Mutations in a minibinder against a Myxococcia arsenate reductase family protein

The target was an arsenate reductase family protein from Myxococcia.

Target sequence: MTVTLYQYPKCSTCRKAANWLEQQGIAYTSVHLVEATPEAPVLQDLWSRSGLPLKKLFNTAGQSYRAGNWKDRLASTSDDDALASLASDGMLIKRPLLDVGNTVLVGFREDAYRDALTS

Starting binder sequence: DDDDDYYDDDAAAYARYRRQFLATFLRLSRRDRLRRIARLRRTLRRYMRQYYSLDPGADPYFKRFLKDIIDDLFYYLRFYLAAQ

This is the structural model for those sequences.
């Protein structure tokens, strides 16, 4: 099983997720969301496997979200345009994202990580 | 749960994450490494354009946020170019 953590390493929530994975002895691959921002087709695939509304893939607490006025724009933005926008600015992407193969977890919740990885 | 863009200054932890990302780059094919470099240059140019277009009275926290991203991306770009 290949586990991939999409993260921004200066983000405190991402550090919590990485530390938890390491504490559990779970091997994972790291992807830097800003240096190596996933392309729109990759983001679409991650989103579809999350089972969540597309808004949940946006970092709504972030500076890029505020500067882009996404609170007002998102409801009138097509899925394709929203995915293109996420691919153009990795600081806009909600993090961490954990790809465990068949599913993608958005944000860090220890109980969700445990349920997905250790049963 | 919402998280902001804030970071801490744990230099040892940050250095470890940098090594992880550099290792991932080195495992790429030459074609994919060149593509990664080209994309990184475009990303860096976008943040630099944003940073240098800020009004003099712009929020200093937002200005610092952009500067920190730019500095981090230059670090990766320098390493990637040297590895070619």
């Amino acid at each position: 099983m290949t586990v991939t953590l999409y993260q921004y390493p200066k983000c405190s929530t991402c550090r919590k997720a990485a530390n938890w994975l390491e504490q559990q002895g779970i091997a994972y691959t790291s992807v830097h969301l800003v240096e190596a921002t996933p392309e729109a087709p990759v983001l679409q695939d991650l989103w579809s496997r999350s089972g969540l509304p597309l808004k949940k893939l946006f970092n709504t607490a972030g500076q890029s979200y505020r500067a882009g006025n996404w609170k007002d724009r998102l409801a009138s933005t097509s899925d394709d345009d929203a995915l293109a926008s996420l691919a153009s600015d990795g600081m806009l992407i909600k993090r961490p994202l954990l790809d465990v193969g068949n599913t993608v977890l958005v944000g860090f919740r220890e109980d969700a990580y445990r349920d997905a990885l250790t049963s | 749960d919402d998280d902001d863009d804030y970071y801490d200054d744990d230099a040892a932890a940050y250095a470890r994450y940098r090594r992880q990302f550099l290792a991932t780059f080195l495992r790429l094919s030459r074609r994919d490494r060149l593509r990664r470099i080209a994309r990184l240059r475009r990303t860096l140019r976008r943040y630099m354009r944003q940073y240098y277009s800020l009004d003099p009275g712009a929020d200093p926290y937002f200005k610092r946020f952009l500067k920190d991203i730019i500095d981090d991306l230059f670090y990766y770009l320098r390493f990637y170019l040297a590895a070619q």

All structures and binding effects described here were computed, and none should be taken as an experimental result.

Variant 1 introduced L73P into the binder's third helix, where leucine had rested against target V34 and E35. The predicted verdict was a large loss relative to the starting design, which served as the template. No reliable pose emerged. Proline lacks a backbone amide hydrogen and probably disrupted the helix as well as the leucine's contacts.

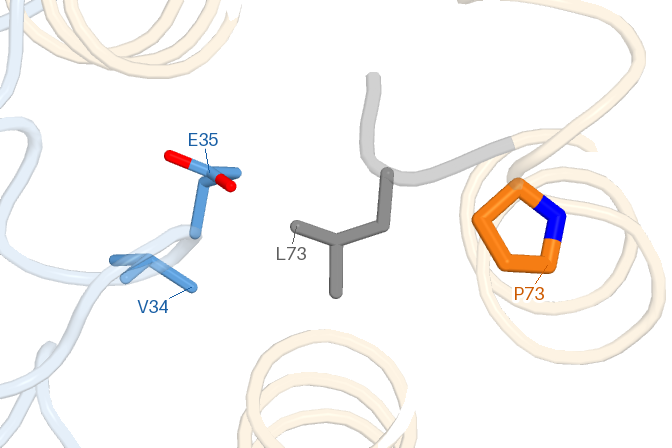
L73P overlaid on the earlier pose near target V34 and E35, with the old side chain gray, the new one orange and target residues blue. These views use one predicted model apiece and draw its polar contacts as dashes; some don't hold up in repeat predictions, and the text doesn't count them.

Variant 2 carried D72W in the same helix, replacing an aspartate that only grazed target K10 and H32. Owing to this mutation, the modelled complex weakened greatly. The binder could not be placed with confidence, perhaps because a bulky indole did not suit this polar site.

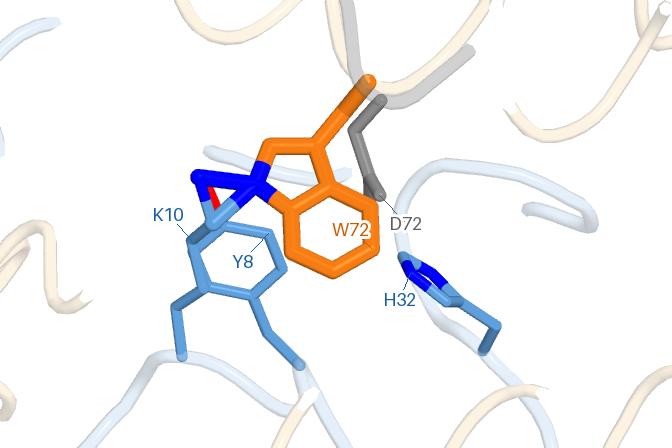
D72W beside target Y8, K10 and H32.

Variant 3 combined D8E/Q20M/Y47D. Binder D8 had brushed target R15, Q20 had hydrogen-bonded to target S30, and Y47 had contacted target V34 and hydrogen-bonded to D89. For predicted binding, the combination was strongly detrimental. No dependable pose was obtained. An aspartate near the acidic target D89 was a plausible cause, although no mutation was isolated.

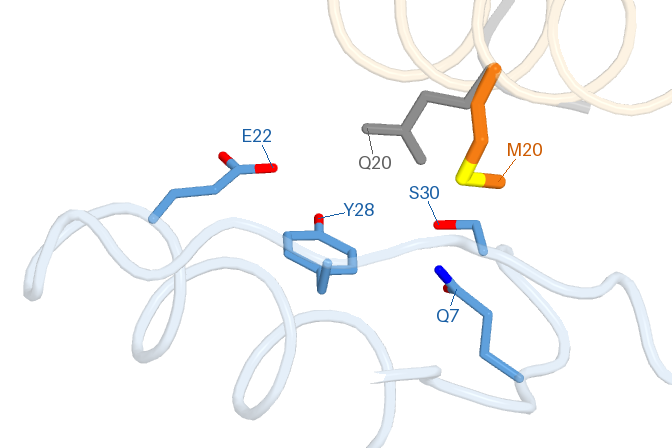
Q20M overlaid on the earlier pose, with target Q7, E22, Y28 and S30.

Variant 4 carried Y80F in the third helix, where tyrosine lay against target E35 and hydrogen-bonded to it. It was predicted to associate about as readily as the template. Phenylalanine kept the packing without the hydrogen bond, and binder D5 lost its bond to target N59. The hydroxyl appeared dispensable in this background.

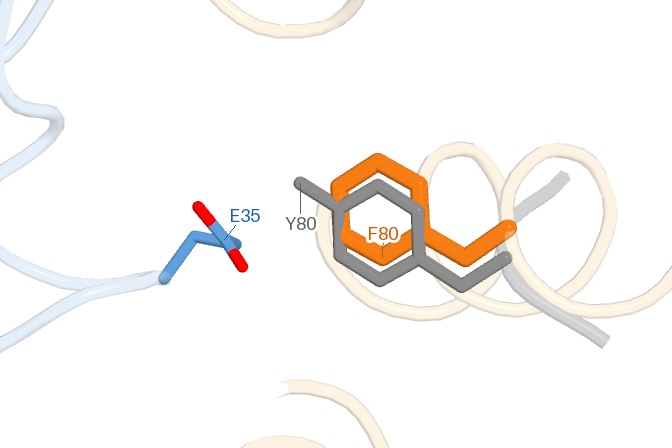
Y80F beside target E35.

Variant 5 introduced F21Y into the first helix, where phenylalanine touched target Q7, P9, S30, V31 and H32. In the model it looked like a far better binder than the template, and it took over that role. Tyrosine lay against target H32 and E35 and hydrogen-bonded to E35. Pairing a hydroxyl with this carboxylate probably outweighed the lost packing and the loss of binder R16 and R39 salt bridges to target E22 and E39.

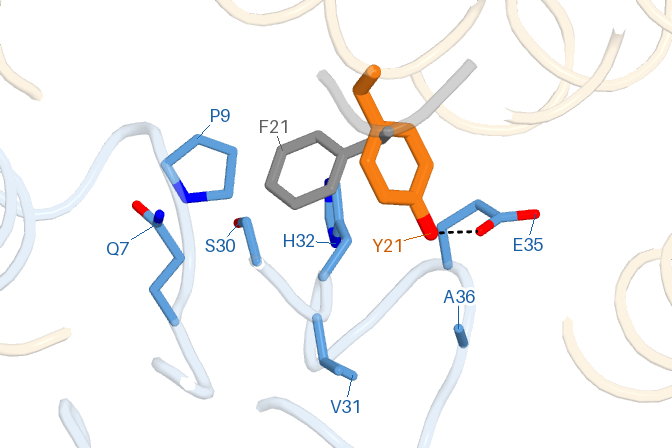
F21Y among target Q7, P9, S30, V31, H32, E35 and A36.

Variant 6 carried F62Y in the third helix, at a ring resting on target Q63 and A67. Predicted binding held steady, and the template was kept. Tyrosine made the same contacts, and its hydroxyl apparently found no partner.

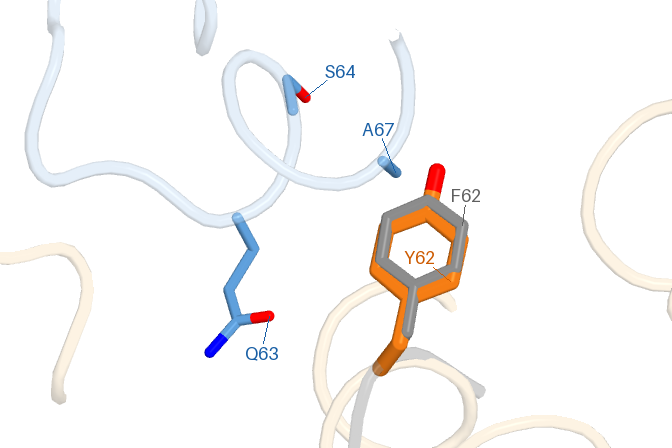
F62Y beside target Q63, S64 and A67.

Variant 7 combined Y21F/R39E/F62D. Binder Y21 had engaged target H32 and E35, R39 had skirted target E35, A36, T37 and E39, and F62 had covered target Q63 and A67. The computed verdict was a large loss. F21 resumed its original contacts, without the bond to E35, and the new glutamate lay near the like-charged target E39. Binder D62 formed a salt bridge with target R66 but left A67. Undoing F21Y probably contributed, and charge repulsion may have added to the cost.

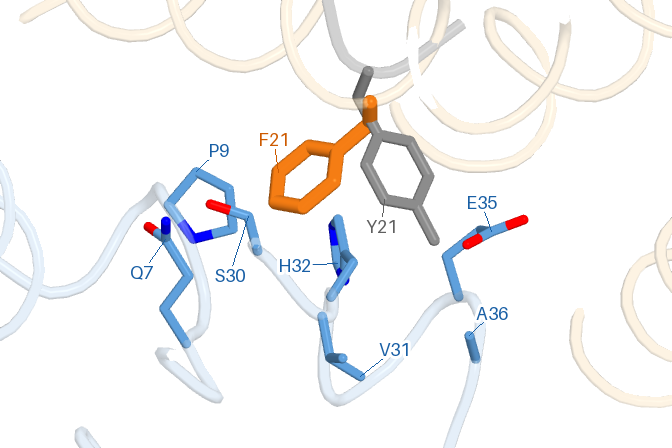
Y21F among target Q7, P9, S30, V31, H32, E35 and A36.

Variant 8 carried A13V in the first helix, where alanine was in slight contact with target R15. With this mutation, the predicted complex weakened. Valine pressed against R15, but binder Y21 lost its hydrogen bond to target E35, and binder D5 lost contacts with target G62 and Q63. The branched side chain may have displaced the helix enough to disturb more valuable interactions.

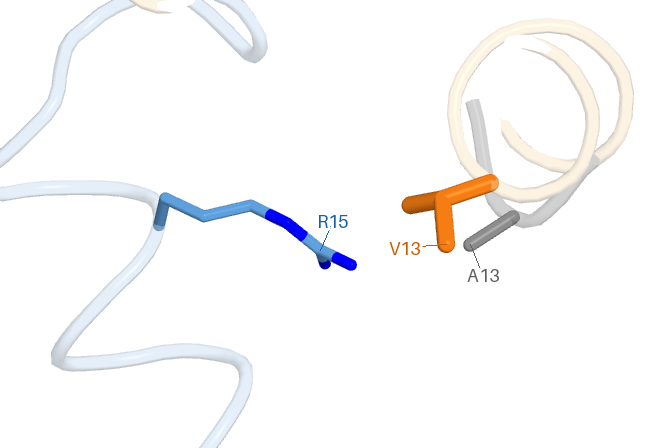
A13V beside target R15, with the old binder overlaid on the new pose.

Variant 9 introduced T24Q at a first-helix position with no consistent target contact. As far as predicted binding went, the mutation was neutral, and it was not retained. The longer glutamine reached target S30 and hydrogen-bonded to its backbone. Such a peripheral bond may have been worth little more than the bond to water it replaced.

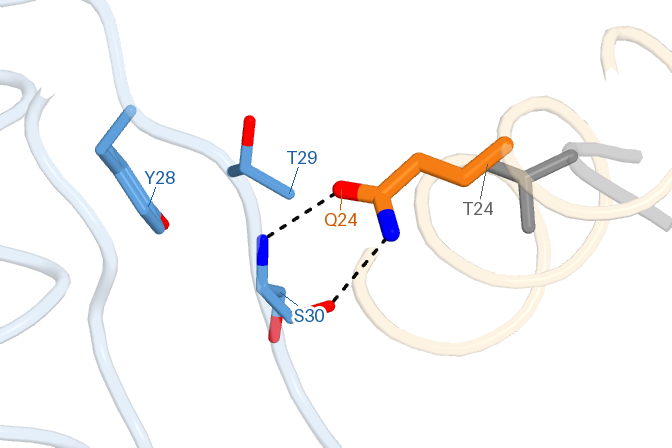
T24Q beside target Y28, T29 and S30.

Variant 10 carried D72E, lengthening an aspartate that in this template formed a salt bridge with target K10. The modelled variant associated about as readily as the template, which stayed in place. Glutamate preserved the bridge and added hydrogen bonds to target Y8 and H32. Alongside D72W, this suggested that the site accepted a modest extension that stayed polar and acidic.

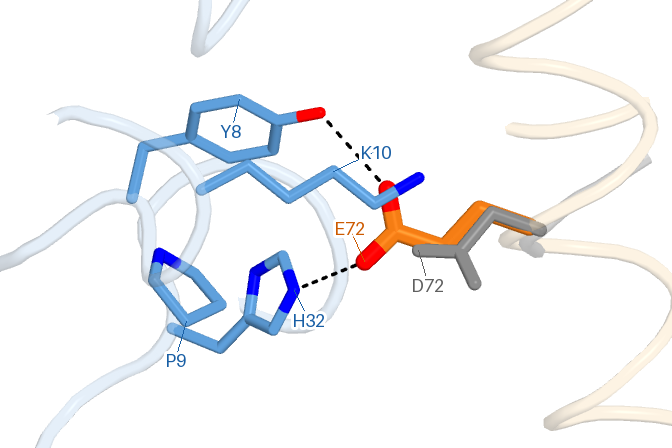
D72E among target Y8, P9, K10 and H32.

Variant 11 combined Y6D/D9Y/F62Y. In the binder's N-terminal loop, Y6 had touched target S12 and D9 had lacked a regular partner, while F62 in the third helix lay on target Q63 and A67. The variant looked like a better binder in the predictions, and all three mutations entered the template. Binder D6 hydrogen-bonded to target Y8, and both D6 and Y9 contacted target K10, which binder Y7 released. Y62 kept the old contacts. Since F62Y alone had been neutral, the loop pair probably supplied the gain, perhaps by presenting an acid and a ring to the lysine.

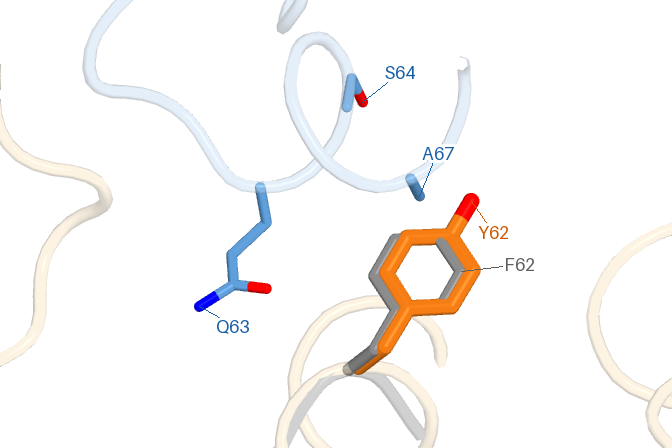
F62Y in the triple variant, with target Q63, S64 and A67.

Variant 12 applied A13V to the new template, in which alanine already sat against target R15. Predicted binding worsened. Valine kept that contact, but the pose shifted. The binder's loop gained backbone hydrogen bonds to target K10 and S12, while binder Y17 lost its bond to target S30 and binder Y21 left target E35. Valine again seemed to unsettle the first helix.

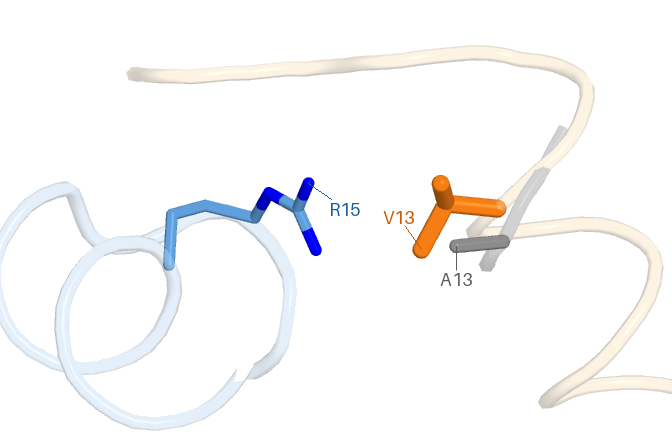
A13V and target R15, with the old binder superimposed on the new pose.

Variant 13 combined R35Y/T43R/Y80F. In the binder's second helix, R35 had made no lasting contact and T43 had grazed target V34, while Y80 in the third was hydrogen-bonded to target E35. The model returned a large loss. Binder Y35 remained unengaged, R43 bonded to the backbone of target A87, and F80 touched E35 without a hydrogen bond. Binder Y17 also lost its bond to target S30. This variant alone could not apportion the effect.

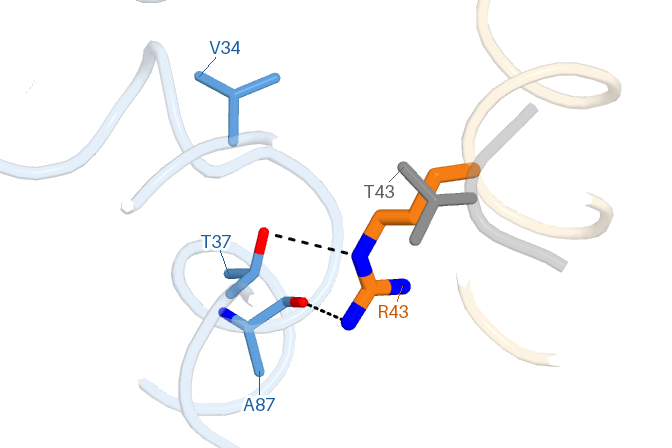
T43R near target V34, T37 and A87.

Variant 14 carried Y80F alone, removing the hydroxyl that bonded to target E35. Owing to this single change, the computed complex weakened sharply, although the ring still lay against E35. Y80F could therefore have accounted for the drop in variant 13. The same mutation had been neutral in the starting design, so the hydroxyl's value apparently depended on the background, for reasons the contacts did not reveal.

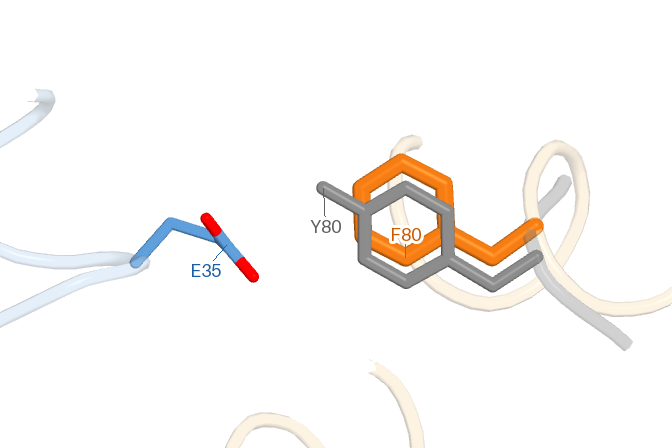
Y80F next to target E35.

Variant 15 combined D1S/A13V/Y14D. Binder D1 had lightly touched target T13 and K94, A13 had met target R15, and Y14 had covered target P9 and K10. The set was predicted to be highly detrimental to binding. S1 found no partner, V13 stayed against R15, and D14 only brushed K10. Binder Y17 and Y21 lost their bonds to target S30 and E35, as with A13V alone. Removing the ring at position 14 may have deepened the loss.

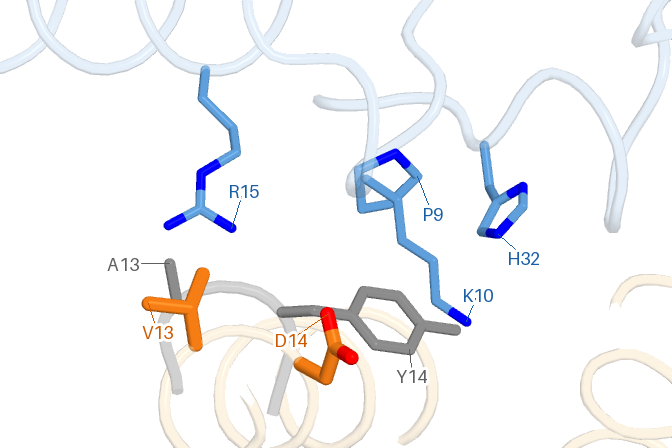
Y14D and A13V with target P9, K10, R15 and H32.

Variant 16 introduced Y61R in the third helix, at a tyrosine without a persistent target contact in the template. It was expected to associate as readily as the template and was not adopted. Arginine reached target Q63 but formed no salt bridge or hydrogen bond, consistent with a tolerant position at the rim.

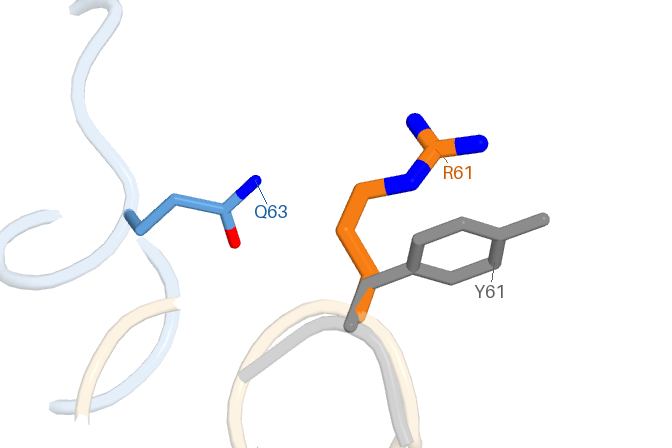
Y61R beside target Q63.

Variant 17 combined Y9D/A13Q/Y47N. Binder Y9 had rested on target K10, A13 on target R15, and Y47 on target V34 and D89, with a hydrogen bond to the latter. In the model it looked like a far worse binder than the template. Q13 hydrogen-bonded to R15, and binder D4 and D8 gained salt bridges to target K94 and R15, but D9 and N47 lost contact with the target. The new polar pairs apparently did not compensate for the missing rings, whose separate contributions remained unknown.

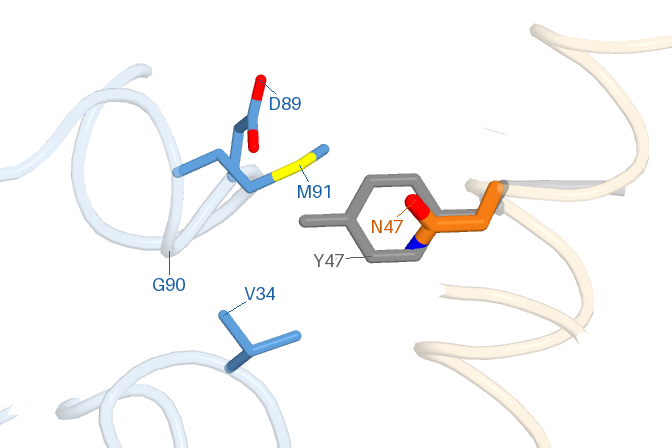
Y47N near target V34, D89, G90 and M91.

Variant 18 combined D1N/D5E/R46I. Binder D1 had grazed target T13 and K94. Binder D5 had contacted target G62 and Q63, bonded to the Q63 backbone and formed a salt bridge with R95, while binder R46 had bonded to the backbone of target S88. The predicted verdict was steady binding, leaving the template unchanged. N1 was unengaged and I46 hardly reached S88, whereas E5 kept the R95 bridge, bonded to target N59 and touched M91. Retaining the charge at position 5 may have been sufficient.

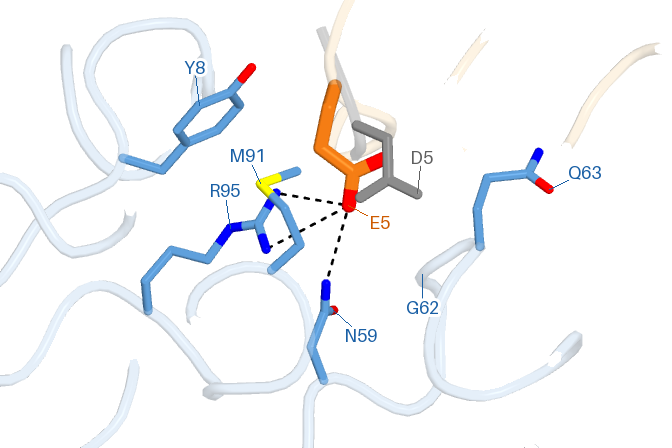
D5E among target Y8, N59, G62, Q63, M91 and R95.

Variant 19 combined D3P/D5P/T43R. Binder D3 had lain against target C11, D5 had engaged target G62, Q63 and R95, and T43 had been at the edge of target V34. The computed verdict was a loss. P3 and P5 only skimmed target T13 and R95, respectively, while R43 bonded to the backbone of target T37 and formed a salt bridge with E39. Losing the acid at position 5 was a plausible cause, though it was not isolated.

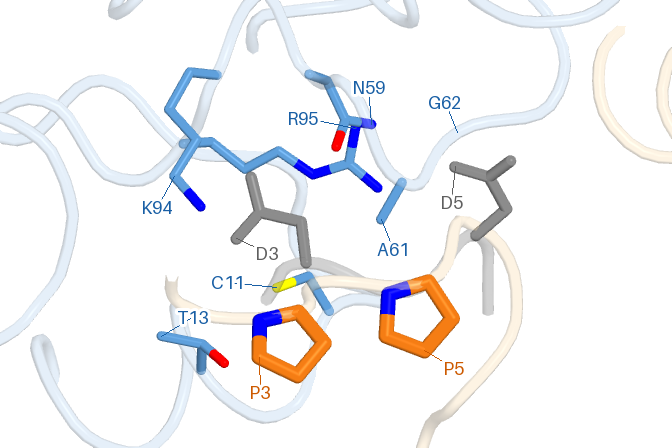
D5P and D3P with target C11, T13, N59, A61, G62, K94 and R95.

The best design overall was variant 11, which differed from the start by Y6D/D9Y/F21Y/F62Y. It was predicted to bind far better than the starting design, and its interface was modelled with confidence.

Final binder sequence: DDDDDDYDYDAAAYARYRRQYLATFLRLSRRDRLRRIARLRRTLRRYMRQYYSLDPGADPYYKRFLKDIIDDLFYYLRFYLAAQ

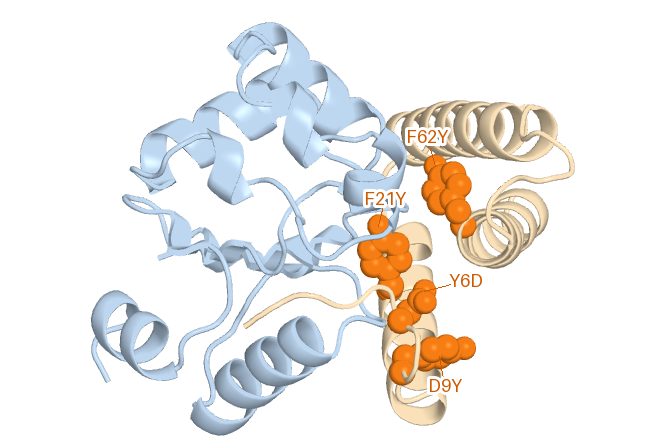
The final complex, with the target pale blue, the binder pale orange and side chains that differ from the start shown as orange spheres.

The predictions favored an interface built around target H32, V34 and E35. The clearest support was for tyrosines at binder positions 21 and 80, each offering E35 a ring and a hydroxyl, although the Y80 hydroxyl mattered only in the later template. Binder L73 and Y76 packed alongside them, and Y47 spanned target V34 and D89. Around target Y8, P9 and K10, the favored arrangement had aromatics at binder positions 9, 14 and 17 and acids at 6 and 72. An acid at position 5 suited target R95, and either phenylalanine or tyrosine at 62 suited target Q63 and A67. Support for positions 5, 6, 9, 14 and 47 came only from combined mutations, and Y17 and Y76 were never varied.

The predictions disfavored proline at binder position 73, tryptophan at 72 and valine in place of the small A13. Combinations that exchanged interface rings for short polar residues, put an acid near target E39 or placed prolines in the N-terminal loop also fared poorly. Additional contacts from positions 24 and 61 brought no predicted benefit.